# A nanobody against a Nitrospirota cyclase

The surface that this nanobody covers on a cyclase from Nitrospirota combines a helix carrying exposed hydrophobic side chains, a short strand with charged ones, and a lysine in a nearby loop. All structures and outcomes described here are computed; none comes from an experiment.

Target sequence, possibly one domain of the protein: MDMPTYMLMRLKVRDFFTWKKIYDTQLMKRIEVGLIEKYLFQGTDDTTEVTILYQAKDLARARAFSASPELRERMEKAGVVKGPEIYFLNSYSEAVAMASGF

Starting nanobody: QVQLVESGGGLVQAGGSLRLSCAASGYTSRLRVMGWFRQAPGKEREGVAAMLLGSGIPLYADSVKGRFTISRDKGKNTVYLQMDSLKPEDTATYYCAASRTLTYDENNLHWGQGTQVTVSS

Folding the sequences together gives this model.
Amino acid sequence: MDMPTYMLMRLKVRDFFTWKKIYDTQLMKRIEVGLIEKYLFQGTDDTTEVTILYQAKDLARARAFSASPELRERMEKAGVVKGPEIYFLNSYSEAVAMASGF
Amino acid sequence: QVQLVESGGGLVQAGGSLRLSCAASGYTSRLRVMGWFRQAPGKEREGVAAMLLGSGIPLYADSVKGRFTISRDKGKNTVYLQMDSLKPEDTATYYCAASRTLTYDENNLHWGQGTQVTVSS
Repeated sequence: MDMPTYMLMRLKVRDFFTWKKIYDTQLMKRIEVGLIEKYLFQGTDDTTEVTILYQAKDLARARAFSASPELRERMEKAGVVKGPEIYFLNSYSEAVAMASGF
Repeated sequence: QVQLVESGGGLVQAGGSLRLSCAASGYTSRLRVMGWFRQAPGKEREGVAAMLLGSGIPLYADSVKGRFTISRDKGKNTVYLQMDSLKPEDTATYYCAASRTLTYDENNLHWGQGTQVTVSS
């Protein structure tokens, strides 16, 4: 039984809709590396501040992808001006729920 | 409710071509993406190609880029996967999938029944 792992990504974009169009074209790459978008957030005071929470079905592939020059080049071309900041996370609450039997 | 029906699978020699079809019916107006997954024996199901239905933009897994082409017909309820330059490693059951979101979470997809593609060496 594999515990769910997550990847949190924070970034600032020049223009949200321009970035979002390019982001959507990377759907197949996200599938390939096992990243499932759970939430895509915009800052409440600044919609160009973007935070994305993914479930990472394959931590090794997600780590490799997050460190890749391909990702960095794609982010620059998509208009990312700050970040990405990337964090790999385990869910404490899901771990506790599984251990307690619900 | 959305129903997906695949067709077009079969046996083909390496280097050959096949064209898969997926017809969607039911409540299709909210679909955001349609595409194809495949699963070979003993392997995990993997994404092959998808079409963003709003923009018509095709997307491909790296392993099929340049060999496979996803397209759709008028009415946008049918997508096709043209598979050229087929290799034995393309042998798999191919599944049509559709989603109302761009997350493409396997647990939230509408799935077809699958069609077998076998590529002989």

Numbering is sequential along each chain and follows no antibody scheme. At the start, the binder's CDR2 residues Leu52, Ile57 and Leu59 lie against the target helix from Asp24 to Met28, and framework Phe37 meets target Ile31. CDR3 residues 102 to 106 run from that helix across the strand, Ile36 to Lys38, and reach Lys57. Replacements are always in the binder, and each trial builds on the current lead, the best design so far.

## 1. Positions 52 and 102

With arginine in place of Leu52 and isoleucine in place of Leu102, the design ranks far below the start. Both leucines rest against target Asp24, whereas the variant has no reliable placement. Arginine might be expected to pair with that aspartate, but no benefit is apparent in this combination.

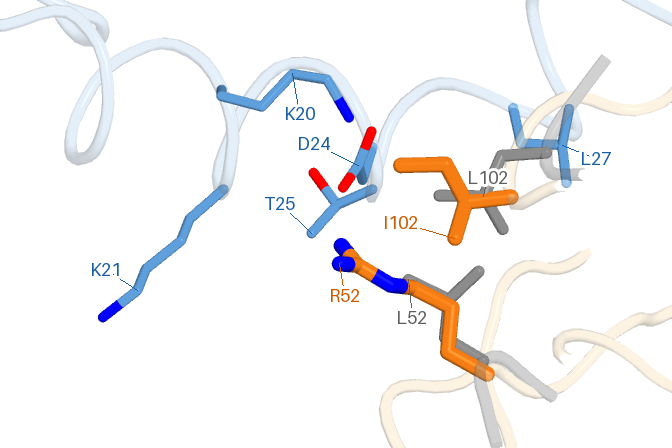
Arg52 and Ile102 overlaid on the earlier pose near target Asp24, with old side chains gray, new ones orange and target residues blue. Only one of the repeated predictions is pictured each time, with dashes for its possible hydrogen bonds; the text counts only contacts that most of the models share.

## 2. Positions 102 and 105

Alanine in place of Leu102 and glutamate in place of Asp105 are predicted to impair binding severely. No dependable complex emerges. Alanine offers less surface to target Asp24, while glutamate's extra length may disturb the fit that Asp105 has against target Ile36 and Lys38.

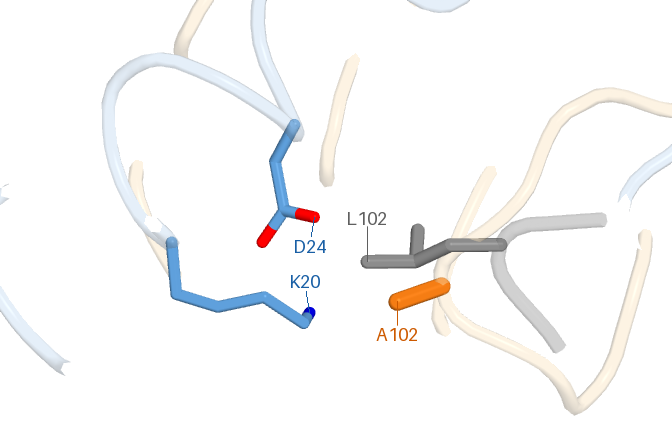
Ala102 overlaid on the earlier pose beside target Lys20 and Asp24.

## 3. Positions 59, 102 and 104

Arginine in place of Leu59, isoleucine in place of Leu102 and lysine in place of Tyr104 give a design that ranks much lower. Its position on the target is uncertain. Leu59 covers target Thr25, Leu27 and Met28, and Tyr104 covers Leu27 and Ile31, so the likely difficulty is placing two charges on a largely nonpolar patch.

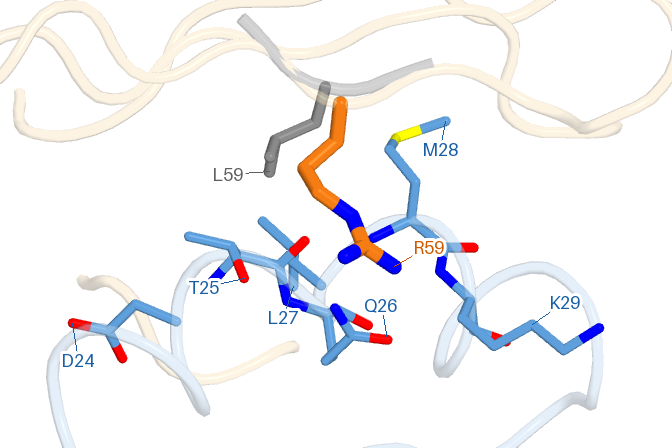
Arg59 overlaid on the earlier pose along target Asp24 to Lys29.

## 4. Positions 52 and 104

A variant with methionine in place of Leu52 and lysine in place of Tyr104 is expected to be a far weaker binder. It has no credible pose. Lysine seems a poor substitute for a ring against target Leu27 and Ile31, although the change beside Asp24 may also contribute.

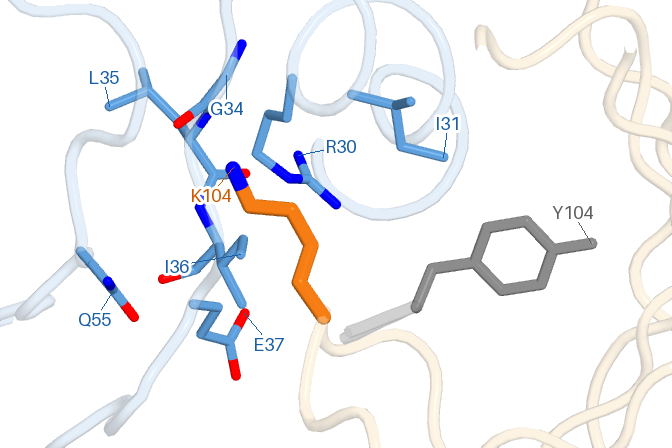
Lys104 overlaid on the earlier pose near target Ile31, Ile36 and Glu37.

## 5. Positions 102 and 104

Valine in place of Leu102 and phenylalanine in place of Tyr104 are predicted to improve binding, and both carry forward. Val102 still meets target Asp24, Phe104 still covers Leu27 and Ile31, and binder Ala50 gains contact with target Met28. A shorter side chain and a ring without its hydroxyl may let the surfaces settle closer, though their contributions cannot be separated.

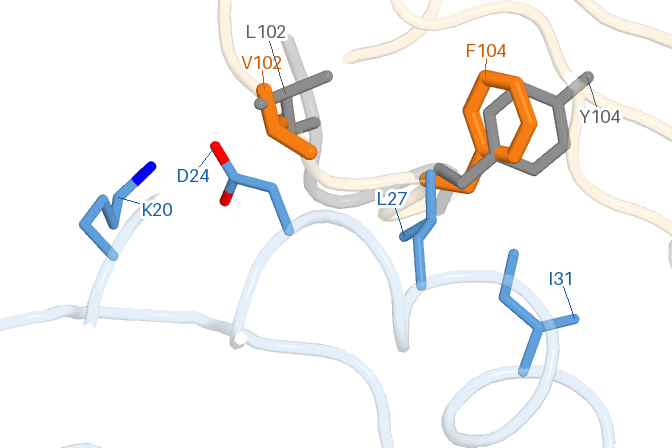
Val102 and Phe104 with target Asp24, Leu27 and Ile31.

## 6. Positions 59, 104 and 105

With methionine in place of Leu59, tryptophan in place of Phe104 and tyrosine in place of Asp105, the design ranks far worse than the current lead. The model cannot place it reliably. Two larger rings may crowd the target around Ile31 and Ile36, and tyrosine cannot reproduce the salt bridge to Lys38.

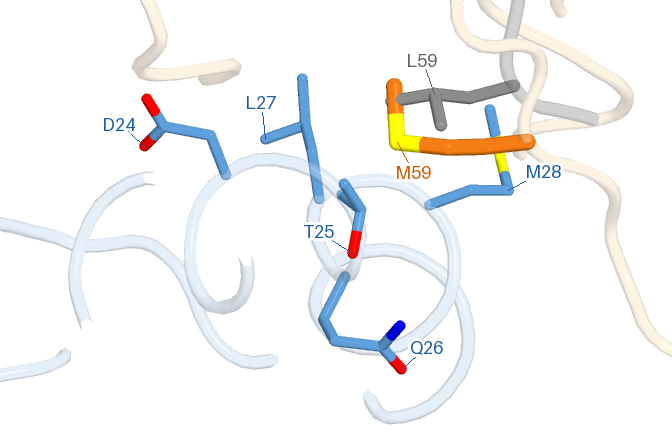
Met59 beside target Thr25, Leu27 and Met28.

## 7. Positions 28 and 103

Isoleucine in place of Thr28 and asparagine in place of Thr103 yield a design that ranks higher and becomes the current lead. Asn103 keeps threonine's contact with target Glu37 and adds a hydrogen bond to its backbone. The amide's longer reach toward the strand plausibly explains the gain. Binder position 28, in CDR1, has no consistent contact before or after, but an indirect effect remains possible.

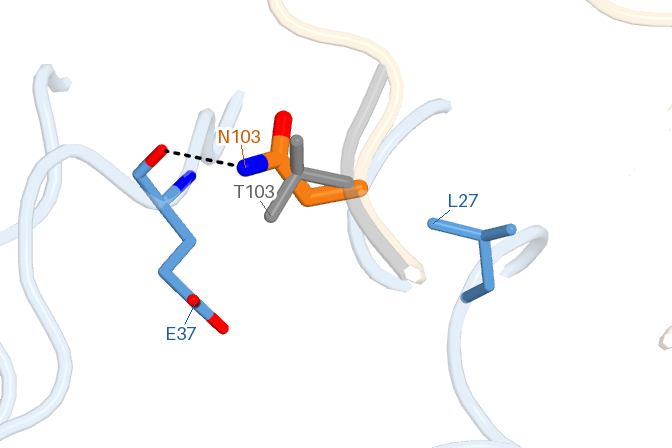
Asn103 with target Leu27 and Glu37.

## 8. Positions 59 and 104

Phenylalanine in place of Leu59, together with isoleucine in place of Phe104, is predicted to impair binding greatly. No trustworthy pose remains. A rigid ring may fit poorly where leucine meets target Thr25 and Met28, while isoleucine offers less surface to Leu27 and Ile31.

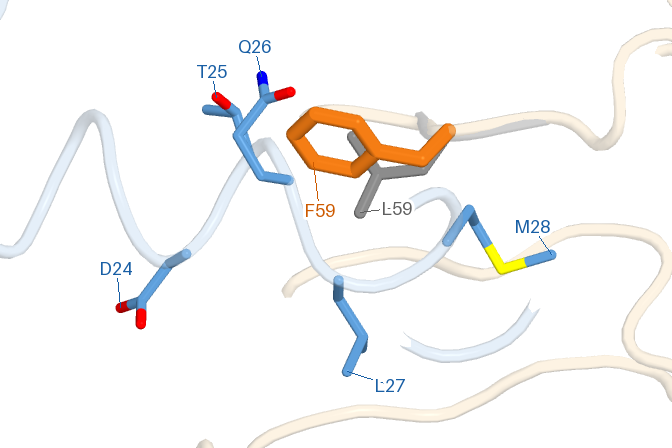
Phe59 overlaid on the earlier pose near target Thr25 and Met28.

## 9. Positions 57, 59 and 104

The design with glutamate in place of Ile57, lysine in place of Leu59 and isoleucine in place of Phe104 ranks much worse. Its binding geometry is unresolved. Ile57 only grazes target Thr25, but Leu59 lies firmly against Thr25 and Met28, where a charged group may be costly to bury.

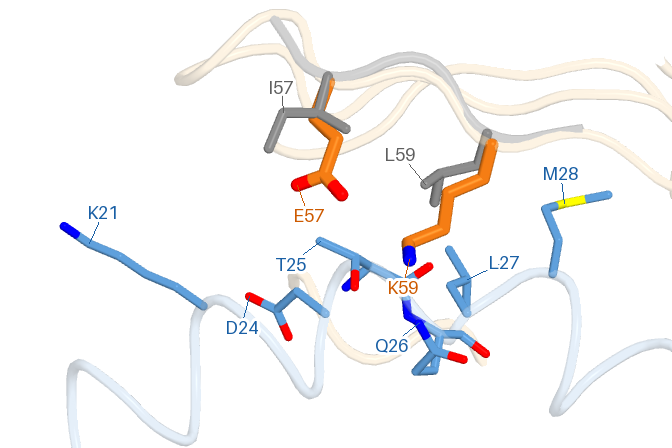
Glu57 and Lys59 overlaid on the earlier pose near target Thr25 and Met28.

## 10. Positions 104 and 105

Methionine in place of Phe104 and serine in place of Asp105 give a design predicted to bind worse. Met104 preserves the contacts with target Leu27 and Ile31. Ser105 only brushes Ile36 and Glu37 and lacks the salt bridge to Lys38, which is the more visible explanation for the decline.

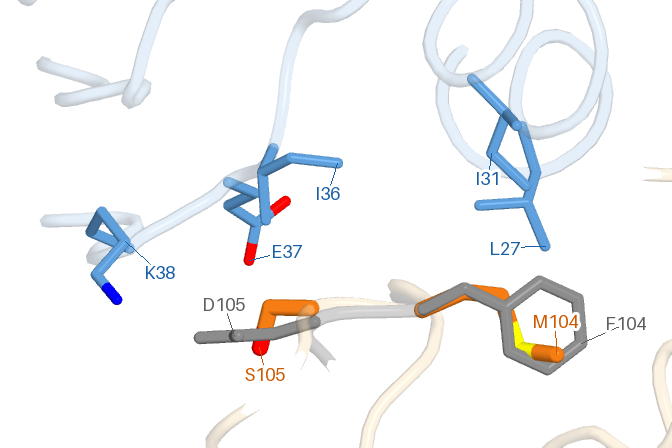
Met104 and Ser105 with target Leu27, Ile31, Ile36 and Lys38.

## 11. Positions 104 and 107

With isoleucine in place of Phe104 and tryptophan in place of Asn107, the design ranks lower. Ile104 still reaches target Leu27 and Ile31. Trp107 gives up asparagine's faint contact with Lys38, and binder Asp105 no longer packs against that lysine. Because Ile104 is compatible with a defined pose here, the CDR2 replacements probably contribute to the larger declines in trials 8 and 9.

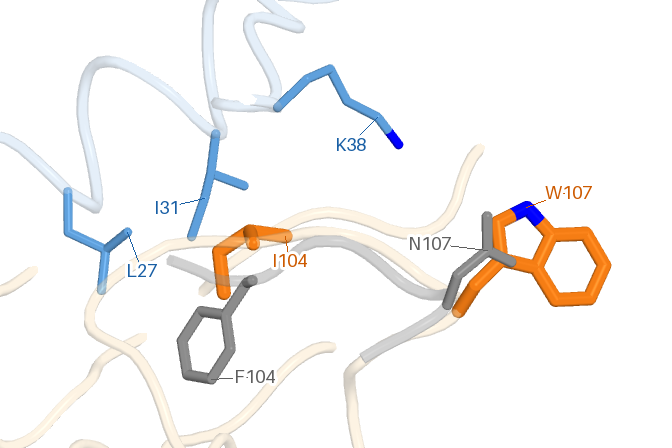
Ile104 and Trp107 with target Leu27, Ile31 and Lys38.

## 12. Positions 100, 107 and 109

Proline in place of Arg100, aspartate in place of Asn107 and aspartate in place of Leu109 produce a design expected to be a stronger binder, and all three enter the current lead. None touches the target consistently, and the faint contact of Asn107 with Lys38 disappears. Elsewhere, the backbone of binder Val102 gains a hydrogen bond to target Arg30, while Asp105 loses packing on Lys38 but keeps its salt bridge. The benefit may be indirect: proline could constrain CDR3, and added negative charge could suit the nearby target lysines.

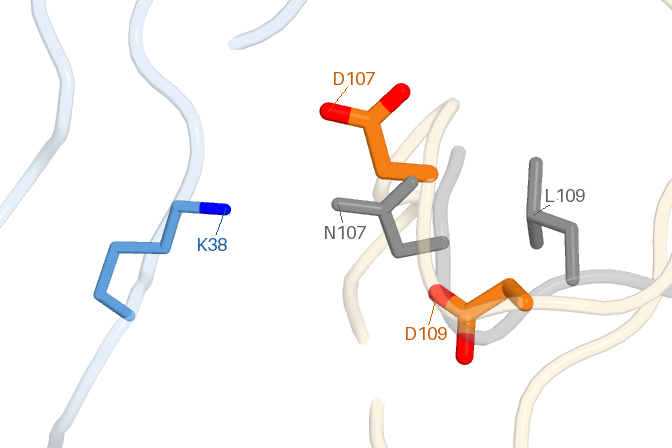
Asp107 and Asp109 shown with target Lys38.

## 13. Positions 59 and 105

Histidine in place of Leu59 and asparagine in place of Asp105 leave the design ranked far lower. His59 retains contact with target Thr25, hydrogen-bonds to its backbone and reaches Met28. Asn105 trades the Lys38 salt bridge for a hydrogen bond from its own backbone, while binder Asp107 takes over the charge pairing and Glu106 meets target Ile36. However, binder Val102 loses Asp24, Leu27 and Arg30, a loss that apparently outweighs the new contacts.

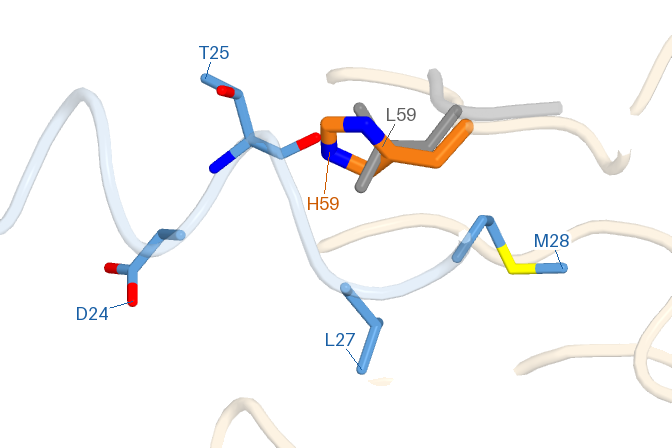
His59 with target Asp24, Thr25, Leu27 and Met28.

## 14. Positions 102 and 106

Leucine in place of Val102 and leucine in place of Glu106 are predicted to impair binding. Leu102 keeps target Asp24 but loses Leu27 and the hydrogen bond to Arg30, perhaps because its length holds the loop away. Leu106 forfeits the salt bridge to Lys57 and finds no other partner. Renewed contact between binder Ile57 and target Thr25 does not compensate.

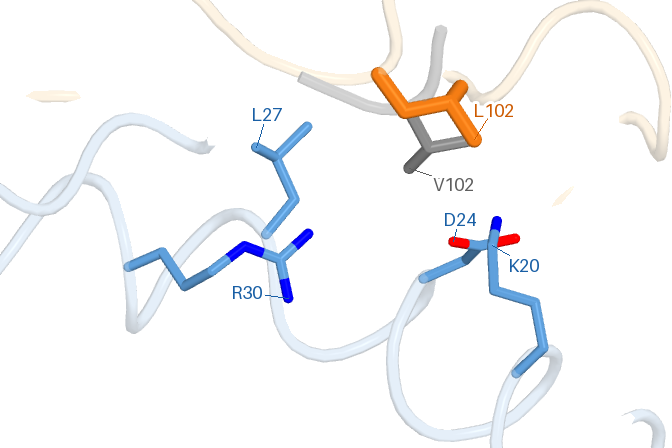
Leu102 with target Asp24, Leu27 and Arg30.

## 15. Positions 59 and 104

A design carrying phenylalanine in place of Leu59 and tryptophan in place of Phe104 ranks far worse. It cannot be positioned with confidence. Both replacements add bulk against the target helix, at Thr25 and at Leu27 and Ile31, suggesting limited room at one or both sites.

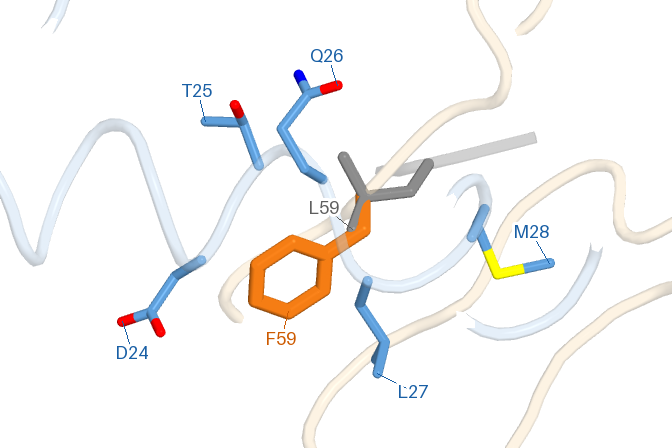
Phe59 overlaid on the earlier pose along target Asp24 to Met28.

## 16. Positions 52, 103 and 104

Isoleucine in place of Leu52, arginine in place of Asn103 and tyrosine in place of Phe104 give a design expected to be a weaker binder. Ile52 and Tyr104 keep their predecessors' helix contacts. Arg103 still hydrogen-bonds to the backbone of target Glu37, but forms no salt bridge with it and loses Ile36. Binder Val102 also loses its bond to Arg30, suggesting a subtly poorer CDR3 fit.

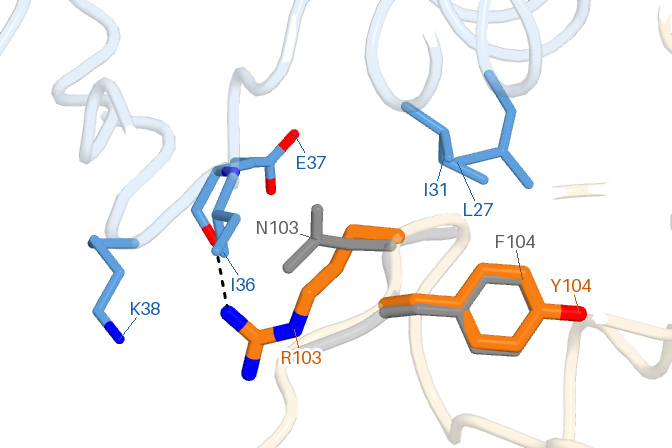
Arg103 and Tyr104 with target Leu27, Ile31, Ile36 and Glu37.

## 17. Positions 103, 104 and 108

With isoleucine in place of Asn103, leucine in place of Phe104 and threonine in place of Asn108, the design is predicted to bind much worse. The pose shifts, and Leu104 moves from Leu27 and Ile31 to the target's terminal Phe102. Ile103 and Thr108 have no lasting contacts, and binder Val102 loses Leu27 and Arg30. Isoleucine's side chain cannot hydrogen-bond to Glu37, which may help release the loop from the strand.

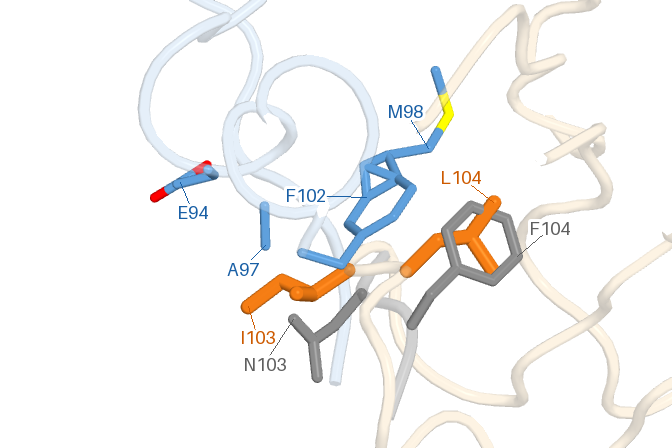
Ile103 and Leu104 with target Ala97, Met98 and Phe102, the earlier binder overlaid on the new pose.

## 18. Positions 50 and 102

Tryptophan in place of Ala50 and isoleucine in place of Val102 rank far below the current lead. No convincing complex is obtained. Ala50 only just reaches target Leu27 and Met28, but that gap may be too small for an indole ring. Isoleucine could also disturb valine's fit against Asp24 and Leu27.

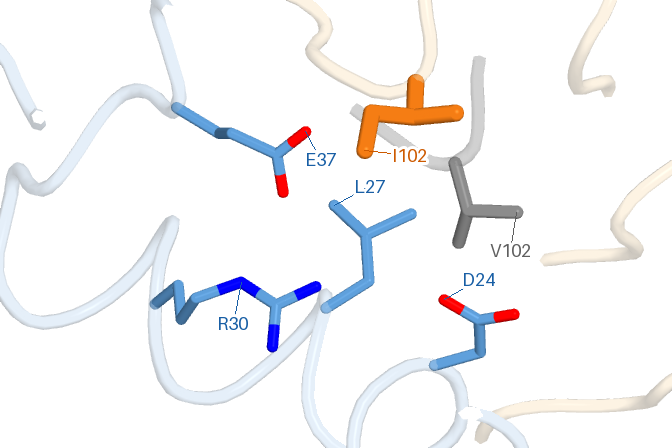
Ile102 with target Asp24, Leu27 and Arg30.

## 19. Positions 52, 104 and 105

Tryptophan in place of Leu52, tyrosine in place of Phe104 and leucine in place of Asp105 are predicted to impair binding sharply. Trp52 keeps target Asp24, hydrogen-bonds to its backbone and, like binder Leu59, gains Leu27. Meanwhile, Tyr104 retains only Ile31, Leu105 makes glancing contacts without the Lys38 salt bridge, and binder Val102 loses Asp24, Leu27 and Arg30. The tryptophan may be displacing CDR3 from the helix.

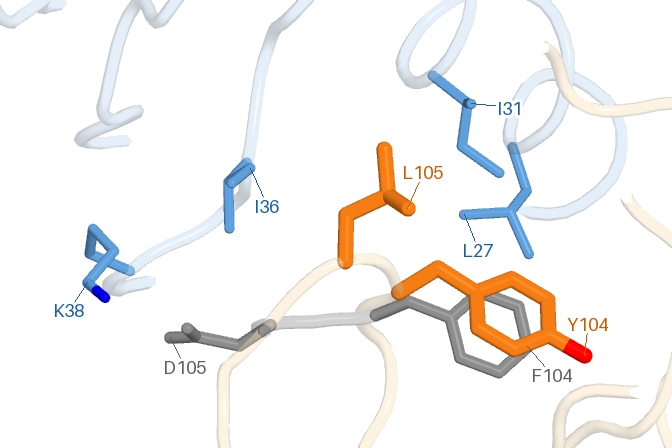
Tyr104 and Leu105 with target Leu27, Ile31, Ile36 and Lys38.

## The best design and what the target favors

The design from trial 12 is the best overall and ranks far higher than the start, with a confidently predicted interface. It carries Ile28, Pro100, Val102, Asn103, Phe104, Asp107 and Asp109.

Final sequence: QVQLVESGGGLVQAGGSLRLSCAASGYISRLRVMGWFRQAPGKEREGVAAMLLGSGIPLYADSVKGRFTISRDKGKNTVYLQMDSLKPEDTATYYCAASPTVNFDEDNDHWGQGTQVTVSS

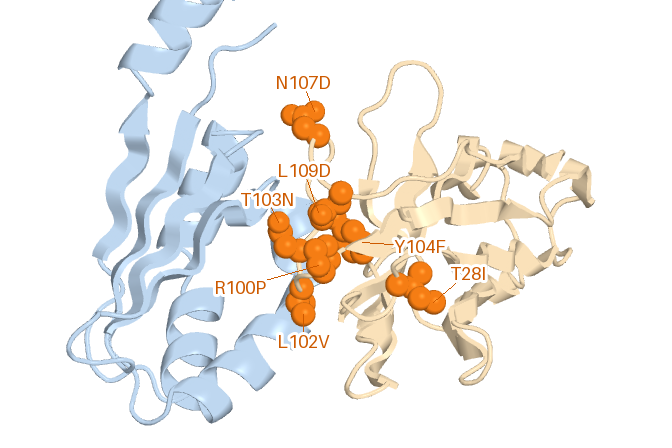
The final complex, with the target pale blue, the binder pale orange and side chains that differ from the start as orange spheres.

On the target helix, the predictions favor moderately sized nonpolar binder residues: valine at 102 against Asp24 and Leu27, with its backbone bonded to Arg30, and phenylalanine at 104 over Leu27 and Ile31. Leu52, Leu59 and framework Phe37 complete this face. Every variant that changes Leu59 ranks far lower, although each also carries other replacements.

Beyond the helix, the predictions favor polar partners: asparagine at 103 for the backbone of target Glu37, aspartate at 105 for Lys38 and glutamate at 106 for Lys57. Binder Glu44 also pairs with target Arg61, while the like-charge approach of binder Asp62 to target Glu32 remains untested. Proline at 100 and aspartates at 107 and 109 are favored as a group, without steady contacts of their own.

The predictions argue against positive charges or tryptophans facing the helix, against removing the acids at 105 and 106, and against new CDR2 contacts gained while Val102 loses its hold. Since every trial combines replacements, these preferences are firmer for the combinations than for any single residue.